# Editing a nanobody against a DUF211 domain-containing protein

The surface this nanobody covered was formed by two helices and the loops beside them, with charged side chains bordering a patch of small and nonpolar ones. It belongs to the target, a DUF211 domain-containing protein from the TACK group. All structures and binding effects described here were computed, and none was measured in a laboratory.

Target sequence: MSETRESVLITRLVLDVLKPHQPDIVEFSKRLAGVKGVRRVDSSVLEMDAETETVKLIIDGNDLDVEVIGETIKALGGAIHSVDATVVEKIERKR

Starting nanobody: QVQLQESGGGLVQPGGSLRLSCAASGTTFSYKTMGWYRQAPGKERELVASIITDDIGRYAESVEGRFTISRDNVKNTLYLQMNSLKPEDTAMYYCRDFSSGSWGQGTQVTVSS

The two are predicted to dock like this:
Amino acid sequence: MSETRESVLITRLVLDVLKPHQPDIVEFSKRLAGVKGVRRVDSSVLEMDAETETVKLIIDGNDLDVEVIGETIKALGGAIHSVDATVVEKIERKR
Amino acid sequence: QVQLQESGGGLVQPGGSLRLSCAASGTTFSYKTMGWYRQAPGKERELVASIITDDIGRYAESVEGRFTISRDNVKNTLYLQMNSLKPEDTAMYYCRDFSSGSWGQGTQVTVSS
Repeated sequence: MSETRESVLITRLVLDVLKPHQPDIVEFSKRLAGVKGVRRVDSSVLEMDAETETVKLIIDGNDLDVEVIGETIKALGGAIHSVDATVVEKIERKR
Repeated sequence: QVQLQESGGGLVQPGGSLRLSCAASGTTFSYKTMGWYRQAPGKERELVASIITDDIGRYAESVEGRFTISRDNVKNTLYLQMNSLKPEDTAMYYCRDFSSGSWGQGTQVTVSS
């Protein structure tokens, strides 16, 4: 007997983030990729100032936890300026 | 399954020190971002300190210079050394593993004369 289970999951987040120069974008991205559910982090510096950088983050994954991602960015010294885009998927699974 | 257990809280006089510990099972701390939060009565939970690498920590302004975050990757334990404690540091303290988003159960710190 099959049981169908419906889930509504966030699979992509696009974020505009202000971060200090340290950690650098490579280290920042590696730490963010370590969050459960994150599969891919595509990061680009959009603007660089004397003390900070504005970074575009494209985060792909399965069942992304926005609260955990946001708190991780904060723990790395960043601040989310805006959530620019998201992808949400309805997934049905048979047992 | 990540499990986190805080310890080391207690009652201490202003100016005193405490060291909090957070032992983990079901994960390893190496190369992970970890942090300490606190929640005072009637207030929201706030990030107090985070460790980004073994050598780099970040701190809330209210505790900078007084608190030190560290970890022992062999013992799989996160620490928070709290010096020069003030009554406003009174709170329930929680450790958090940002990889899983998991919380510990908390340890109470009370700073009172």

Numbering runs sequentially along each chain and follows no antibody scheme.

In the starting model, the binder's Y37, L47, S50, R96 and F98 lay along the target helix running from E67 to L76, and binder R58 touched target G77 just beyond it. The backbones of binder Y31 and I52 hydrogen-bonded to target R31 on the other helix, while binder S99 reached target G34 and K36. Each design was built on the current lead, initially this starting sequence, and compared with it.

## Design 1: R58K

After R58K, in CDR2, the binder was predicted to bind more loosely. The arginine had rested against target G77. Lysine keeps the positive charge but lacks the broad, flat guanidinium group, which may have mattered in this setting. The variant could not be placed on the target with confidence, however, so its contacts offered no explanation. The starting sequence remained the lead.

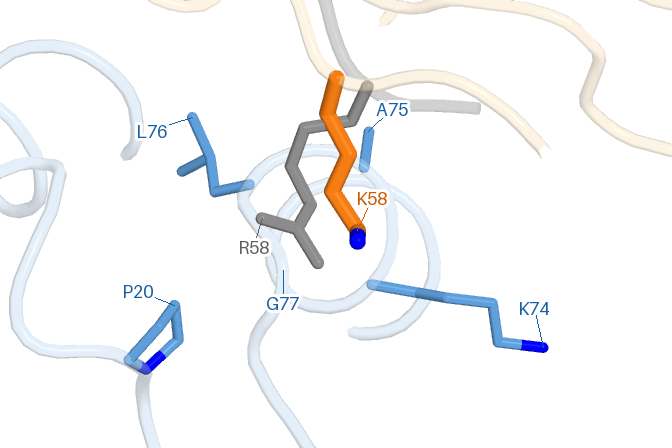
R58K near target P20, K74, A75, L76 and G77, with the old side chain in gray, the new one in orange and target residues in blue. Dashes in these pictures mark polar contacts in a single prediction; a bond that most other predictions lack is treated as absent in the text.

## Design 2: S50G/S99F

In the presence of S50G/S99F, predicted binding was greatly diminished. In CDR2, S50 had sat against target A75 and hydrogen-bonded to its backbone. In CDR3, S99 had bonded to the backbones of target G34 and K36. Glycine has no hydroxyl, and phenylalanine puts a bulky ring where a small polar group had fitted. Either could have been responsible, and no reliable model of the complex emerged. Both edits were dropped.

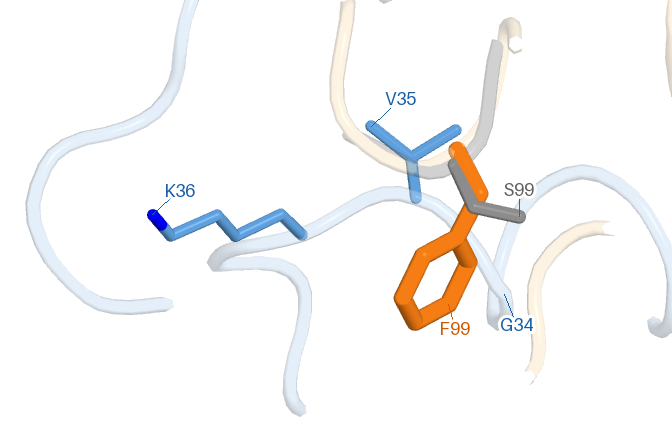
S99F beside target G34, V35 and K36, with the variant laid onto the earlier design's pose.

## Design 3: F98M

What F98M produced was much weaker predicted binding. This CDR3 phenylalanine had lain across target E71, T72 and A75. Methionine is also hydrophobic, but a flexible chain may cover a helix face less well than a rigid, flat ring. That remained an inference, because the variant's position on the target was uncertain. F98 was kept.

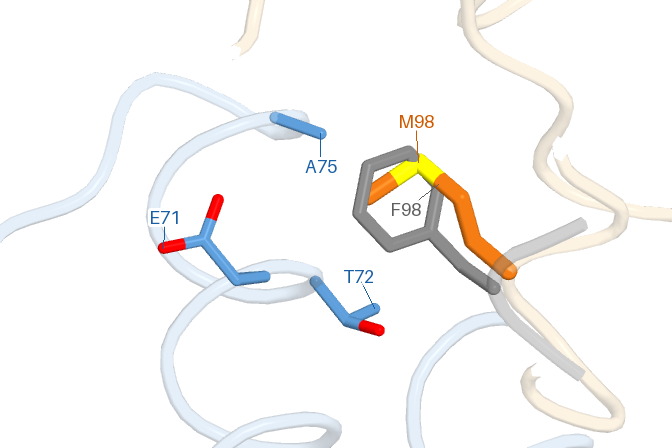
F98M with target E71, T72 and A75.

## Design 4: T33V

After T33V, in CDR1, the binder was expected to bind tighter. The threonine had only grazed target R31, A75 and L76, whereas the valine packed against R31 and L76. The two side chains have nearly the same shape, with a methyl replacing the hydroxyl. That methyl probably made a better neighbor for a leucine and the aliphatic stem of an arginine. This design became the current lead.

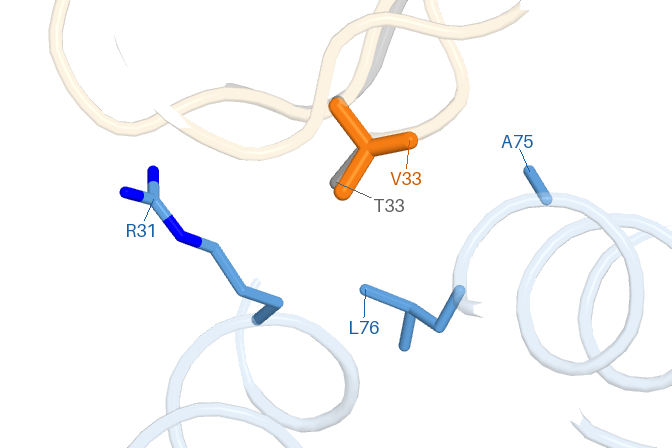
T33V with target R31, A75 and L76.

## Design 5: R96S/F98L

In the presence of R96S/F98L, both in CDR3, binding appeared diminished in the prediction. R96 had formed a salt bridge with target E67, and the short serine found no lasting partner. L98 still touched target E71 but gave up T72 and A75.

Elsewhere, binder V33 picked up target T72 and binder S99 picked up target V35, while the backbone bond from binder Y31 to target R31 disappeared. The lost charge pair and the poorer coverage of the helix were both plausible causes. Neither edit was retained.

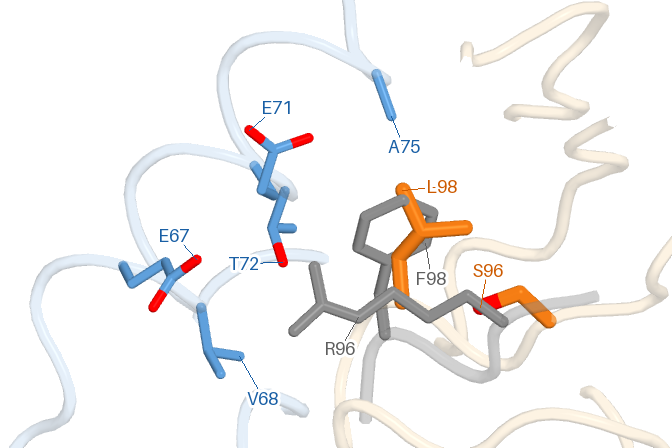
R96S/F98L with target E67, V68, E71, T72 and A75.

## Design 6: I56L

What I56L produced was tighter modelled binding. At this CDR2 position, isoleucine had made no consistent contact with the target, but leucine packed against target P23. Leucine branches one carbon farther from the backbone, which probably brought its methyl groups within reach of the proline ring. I56L joined T33V in the current lead.

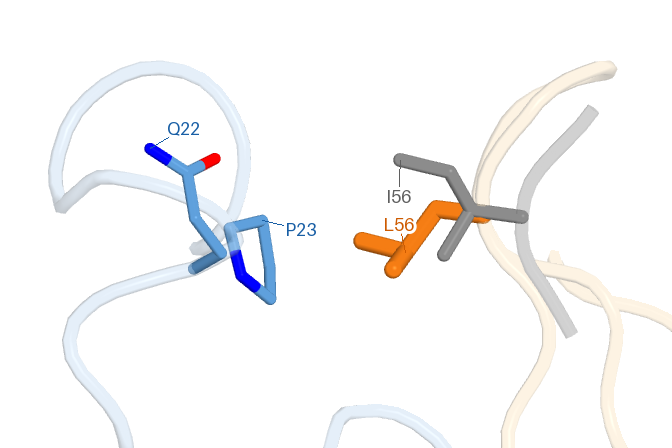
I56L near target Q22 and P23.

## Design 7: G101P

After G101P, in CDR3, the binder was predicted to bind far more loosely. The glycine had merely brushed target V68, and the proline made no stable contact. The larger changes were nearby: binder R96 switched its salt bridge from target E67 to E71, binder Y37 lost its hydrogen bond to E71, and binder S99 lost its backbone pairing with target K36.

Proline restricts the backbone where glycine leaves it free, so the edit probably reshaped the loop and displaced its contacting residues. The lead kept its glycine.

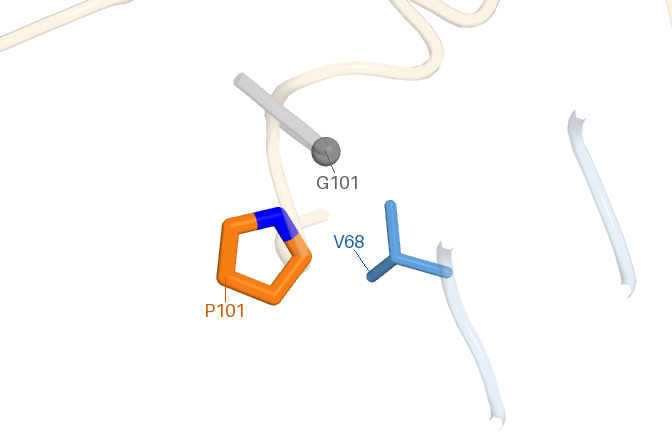
G101P near target V68.

## Design 8: S50T/T53W

In the presence of S50T/T53W, both in CDR2, computed binding fell sharply. S50 had fitted against target A75 and bonded to its backbone, and T53 had packed against target E27. Both edits added bulk at positions already touching the target, a methyl in one case and a whole indole in the other. Crowding was a reasonable guess, but no trustworthy pose was available to show it at either site. The pair was discarded.

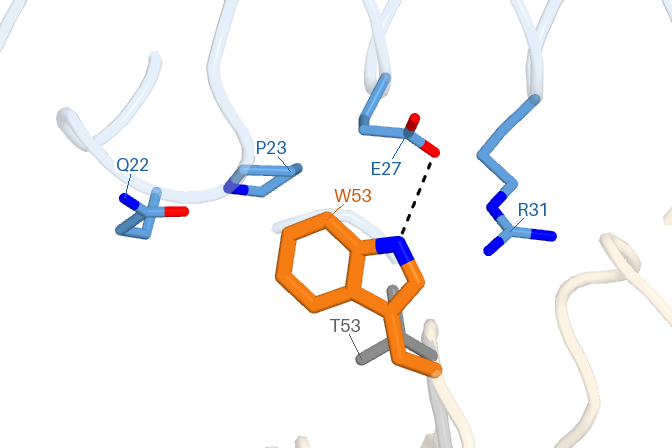
T53W with target Q22, P23, E27 and R31.

## Design 9: R96H/F98K

What R96H/F98K produced was much weaker predicted binding. Histidine is shorter than arginine and mostly neutral, making it an unlikely substitute in the salt bridge to target E67. Lysine replaced the ring over target E71, T72 and A75 with a flexible, charged chain, and the nearby glutamates apparently did not make up for the two changes. The binder's placement was again uncertain, so neither edit could be singled out. The lead was unchanged.

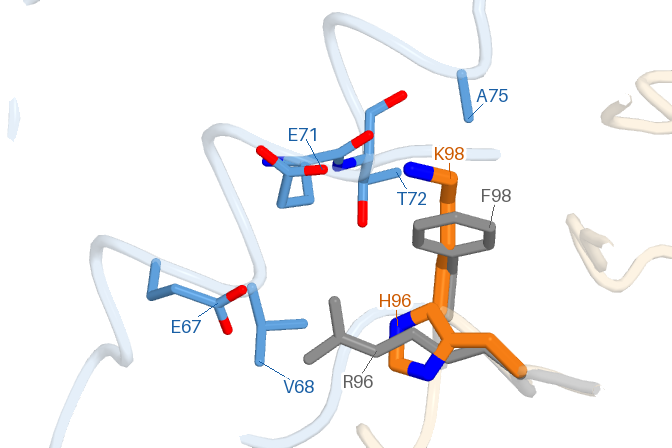
R96H/F98K with target E67, V68, E71, T72 and A75, the variant laid onto the earlier design's pose.

## Design 10: Y31G

After Y31G, in CDR1, the binder was expected to bind tighter. The tyrosine had hydrogen-bonded to target R31 through its backbone, and glycine kept that bond, so the ring was evidently dispensable. The only other change was that binder V33 no longer packed against target L76, and the contacts therefore did not explain the gain. Y31G was carried forward in the new lead.

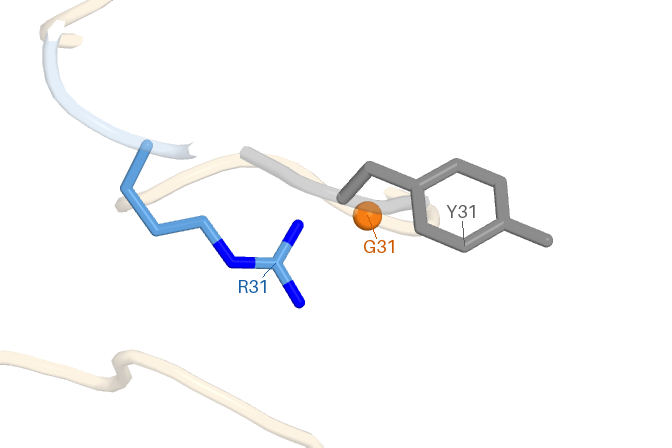
Y31G beside target R31.

## Design 11: L56F/F98H

In the presence of L56F/F98H, predicted binding appeared essentially unaffected. F56 kept the contact with target P23 and extended it to Q22. H98 covered target E71, T72 and A75 as phenylalanine had, and added a hydrogen bond to T72, consistent with a flat ring suiting this site.

Binder V33 and R58 gained contact with target L76. Against that, binder Y37 lost its bond to target E71, binder L47 left target K74, and R58 left target P20, which it touched in the lead. Gains and losses may have cancelled, so neither edit was shown to be neutral alone. The current lead stood.

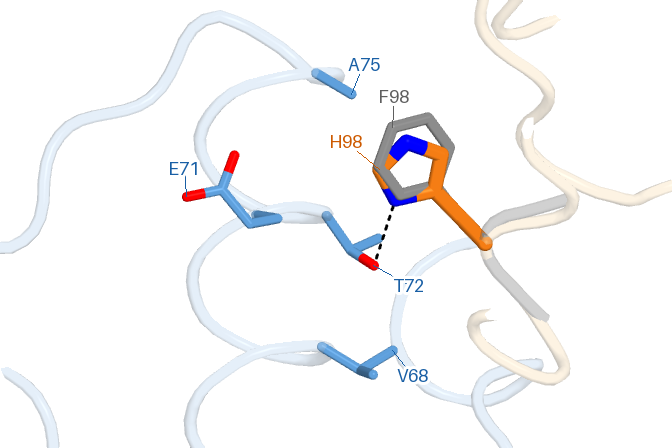
F98H with target V68, E71, T72 and A75.

## Design 12: K32H/R58K

What K32H/R58K produced was tighter predicted binding. In CDR1, position 32 only skimmed target R31, whether as lysine or histidine. In the lead, R58 had packed against target P20 and G77 and hydrogen-bonded to the backbone of target Q22. K58 kept the Q22 bond and the G77 contact but let go of P20.

Removing a positive charge near target R31 might have helped, though no new contact accounted for the gain. R58K alone had been unfavorable in the starting sequence, so its effect may have depended on the intervening edits, or K32H may have outweighed it. Both edits entered the current lead.

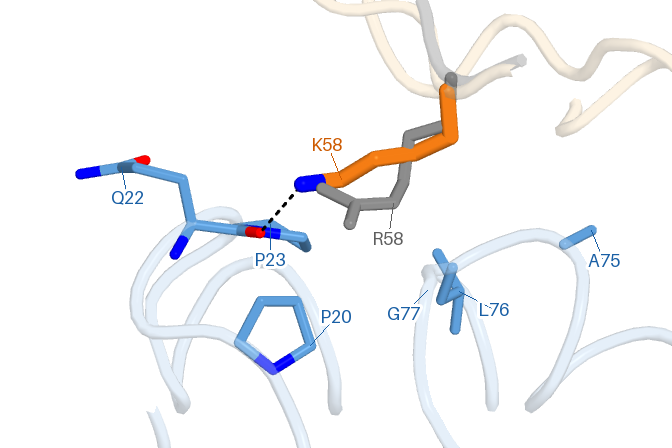
R58K with target P20, Q22, P23, A75, L76 and G77.

## Design 13: K58L

After K58L, the binder was predicted to bind more loosely. Leucine packed against target L76 but lost both the G77 contact and the hydrogen bond to the backbone of target Q22. In this lead, a long side chain with a hydrogen-bond donor at its tip seemed more useful than added hydrophobic packing. K58 stayed.

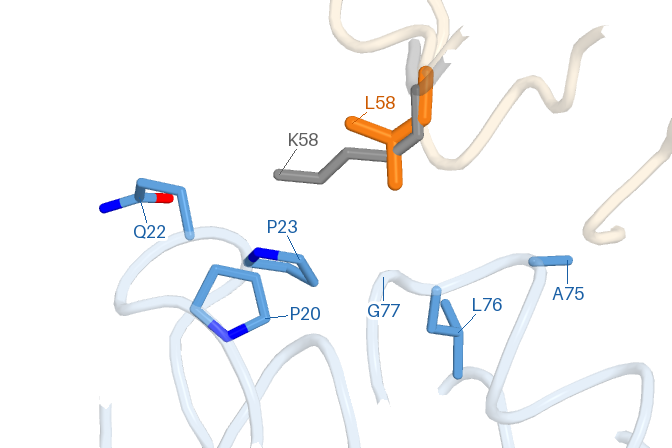
K58L with target P20, Q22, P23, A75, L76 and G77.

## Design 14: S100T

In the presence of S100T, modelled binding was about the same. Serine and threonine at this CDR3 position both made only glancing contact with target K36, so the extra methyl apparently had little to engage or obstruct. The edit was not adopted.

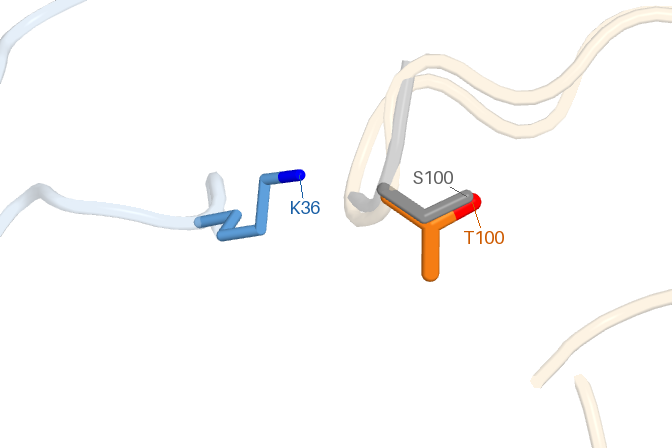
S100T near target K36.

## Design 15: F98Y

What F98Y produced was far weaker predicted binding. The tyrosine ring still lay on target E71, T72 and A75. However, binder Y37 lost its hydrogen bond to E71, binder R96 gained a salt bridge to that glutamate, and binder K58 came off target G77.

The added hydroxyl may have been hard to accommodate, disturbing the arrangement around E71. The Y37 bond had also vanished with L56F/F98H at no net predicted cost, so its loss alone was not a sufficient explanation. The lead retained F98.

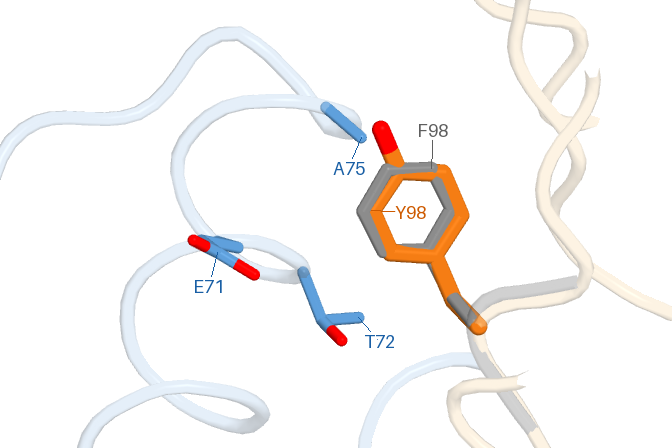
F98Y with target E71, T72 and A75.

## Design 16: F29L/H32K

After F29L/H32K, both in CDR1, the binder was expected to bind much as before. Neither residue at position 29 engaged the target consistently, and position 32 remained at the fringe of target R31. Restoring the lysine carried no evident penalty in this pairing, which weakened the idea that removing its charge had driven the earlier gain. The current lead was kept.

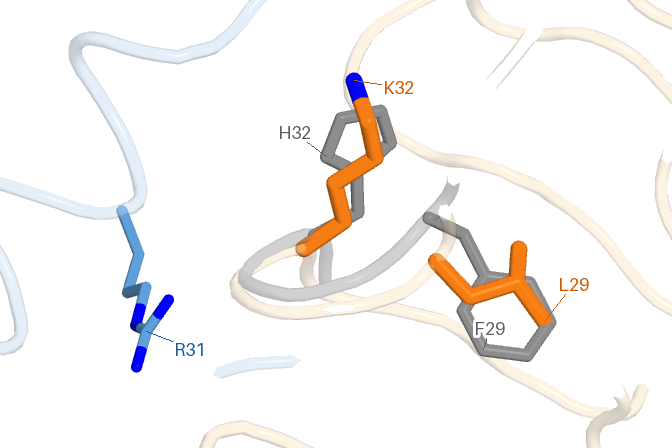
F29L/H32K shown with target R31.

## Design 17: F29I/G31E

In the presence of F29I/G31E, predicted binding appeared enhanced. I29, like the phenylalanine before it, stayed clear of the target. Binder E31 preserved the backbone hydrogen bond to target R31 and added a salt bridge to the same arginine. Binder R71, in the framework, also lay close to target R31 in this model, so a carboxylate may have eased an unfavorable meeting of positive charges. G31E was the likelier contributor, although it was never tested alone. Both edits were kept.

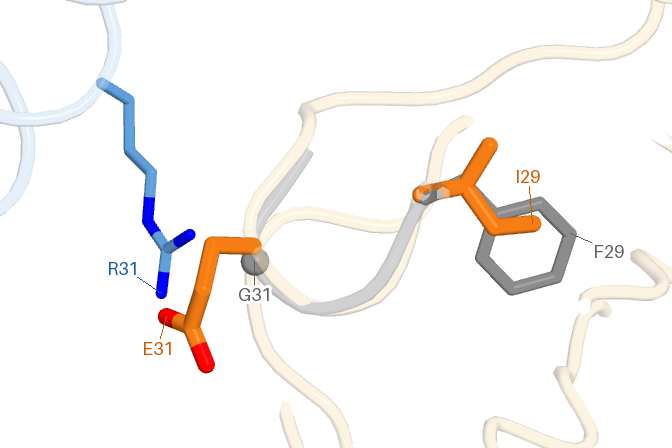
F29I/G31E shown with target R31.

## The final design: F29I/Y31E/K32H/T33V/I56L/R58K

Design 17 was the best overall, with a confidently modelled interface and far tighter predicted binding than the starting nanobody. All its edits lay in CDR1 and CDR2.

Final nanobody: QVQLQESGGGLVQPGGSLRLSCAASGTTISEHVMGWYRQAPGKERELVASIITDDLGKYAESVEGRFTISRDNVKNTLYLQMNSLKPEDTAMYYCRDFSSGSWGQGTQVTVSS

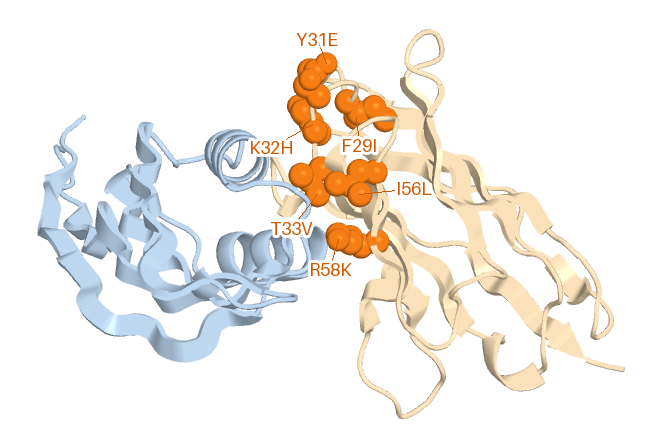
The whole final complex, with the target in pale blue, the binder in pale orange and the side chains that differ from the start as orange spheres.

## What this target wants from a binder

Along the target helix from E67 to L76, the predictions favored the contacts already present. These were a flat ring at binder position 98 over E71, T72 and A75, an arginine at 96 reaching E67, and a small serine at 50 against A75, supported by framework Y37 and L47. Phenylalanine was the safest choice at 98, with histidine tolerated alongside L56F. Binder S99 held the target backbone at G34 and K36, and glycine at 101 probably let CDR3 take the necessary shape.

The predicted gains came mainly around target R31 and P23. R31 appeared to suit an acidic side chain at binder position 31, a small hydrophobic one at 33, and backbone hydrogen bonds from 31 and 52. P23 suited nonpolar packing from binder I52 and L56, and the backbone of neighboring Q22 favored a long hydrogen-bond donor at 58. Binder positions 29, 32 and 100 had little direct role.

The predictions argued against methionine or tyrosine at 98, proline at 101 and leucine at 58. They also disfavored the paired edits that replaced R96 and F98 together, or that altered S50 while placing a large aromatic at 53 or 99, although the individual costs within those pairs remained unresolved.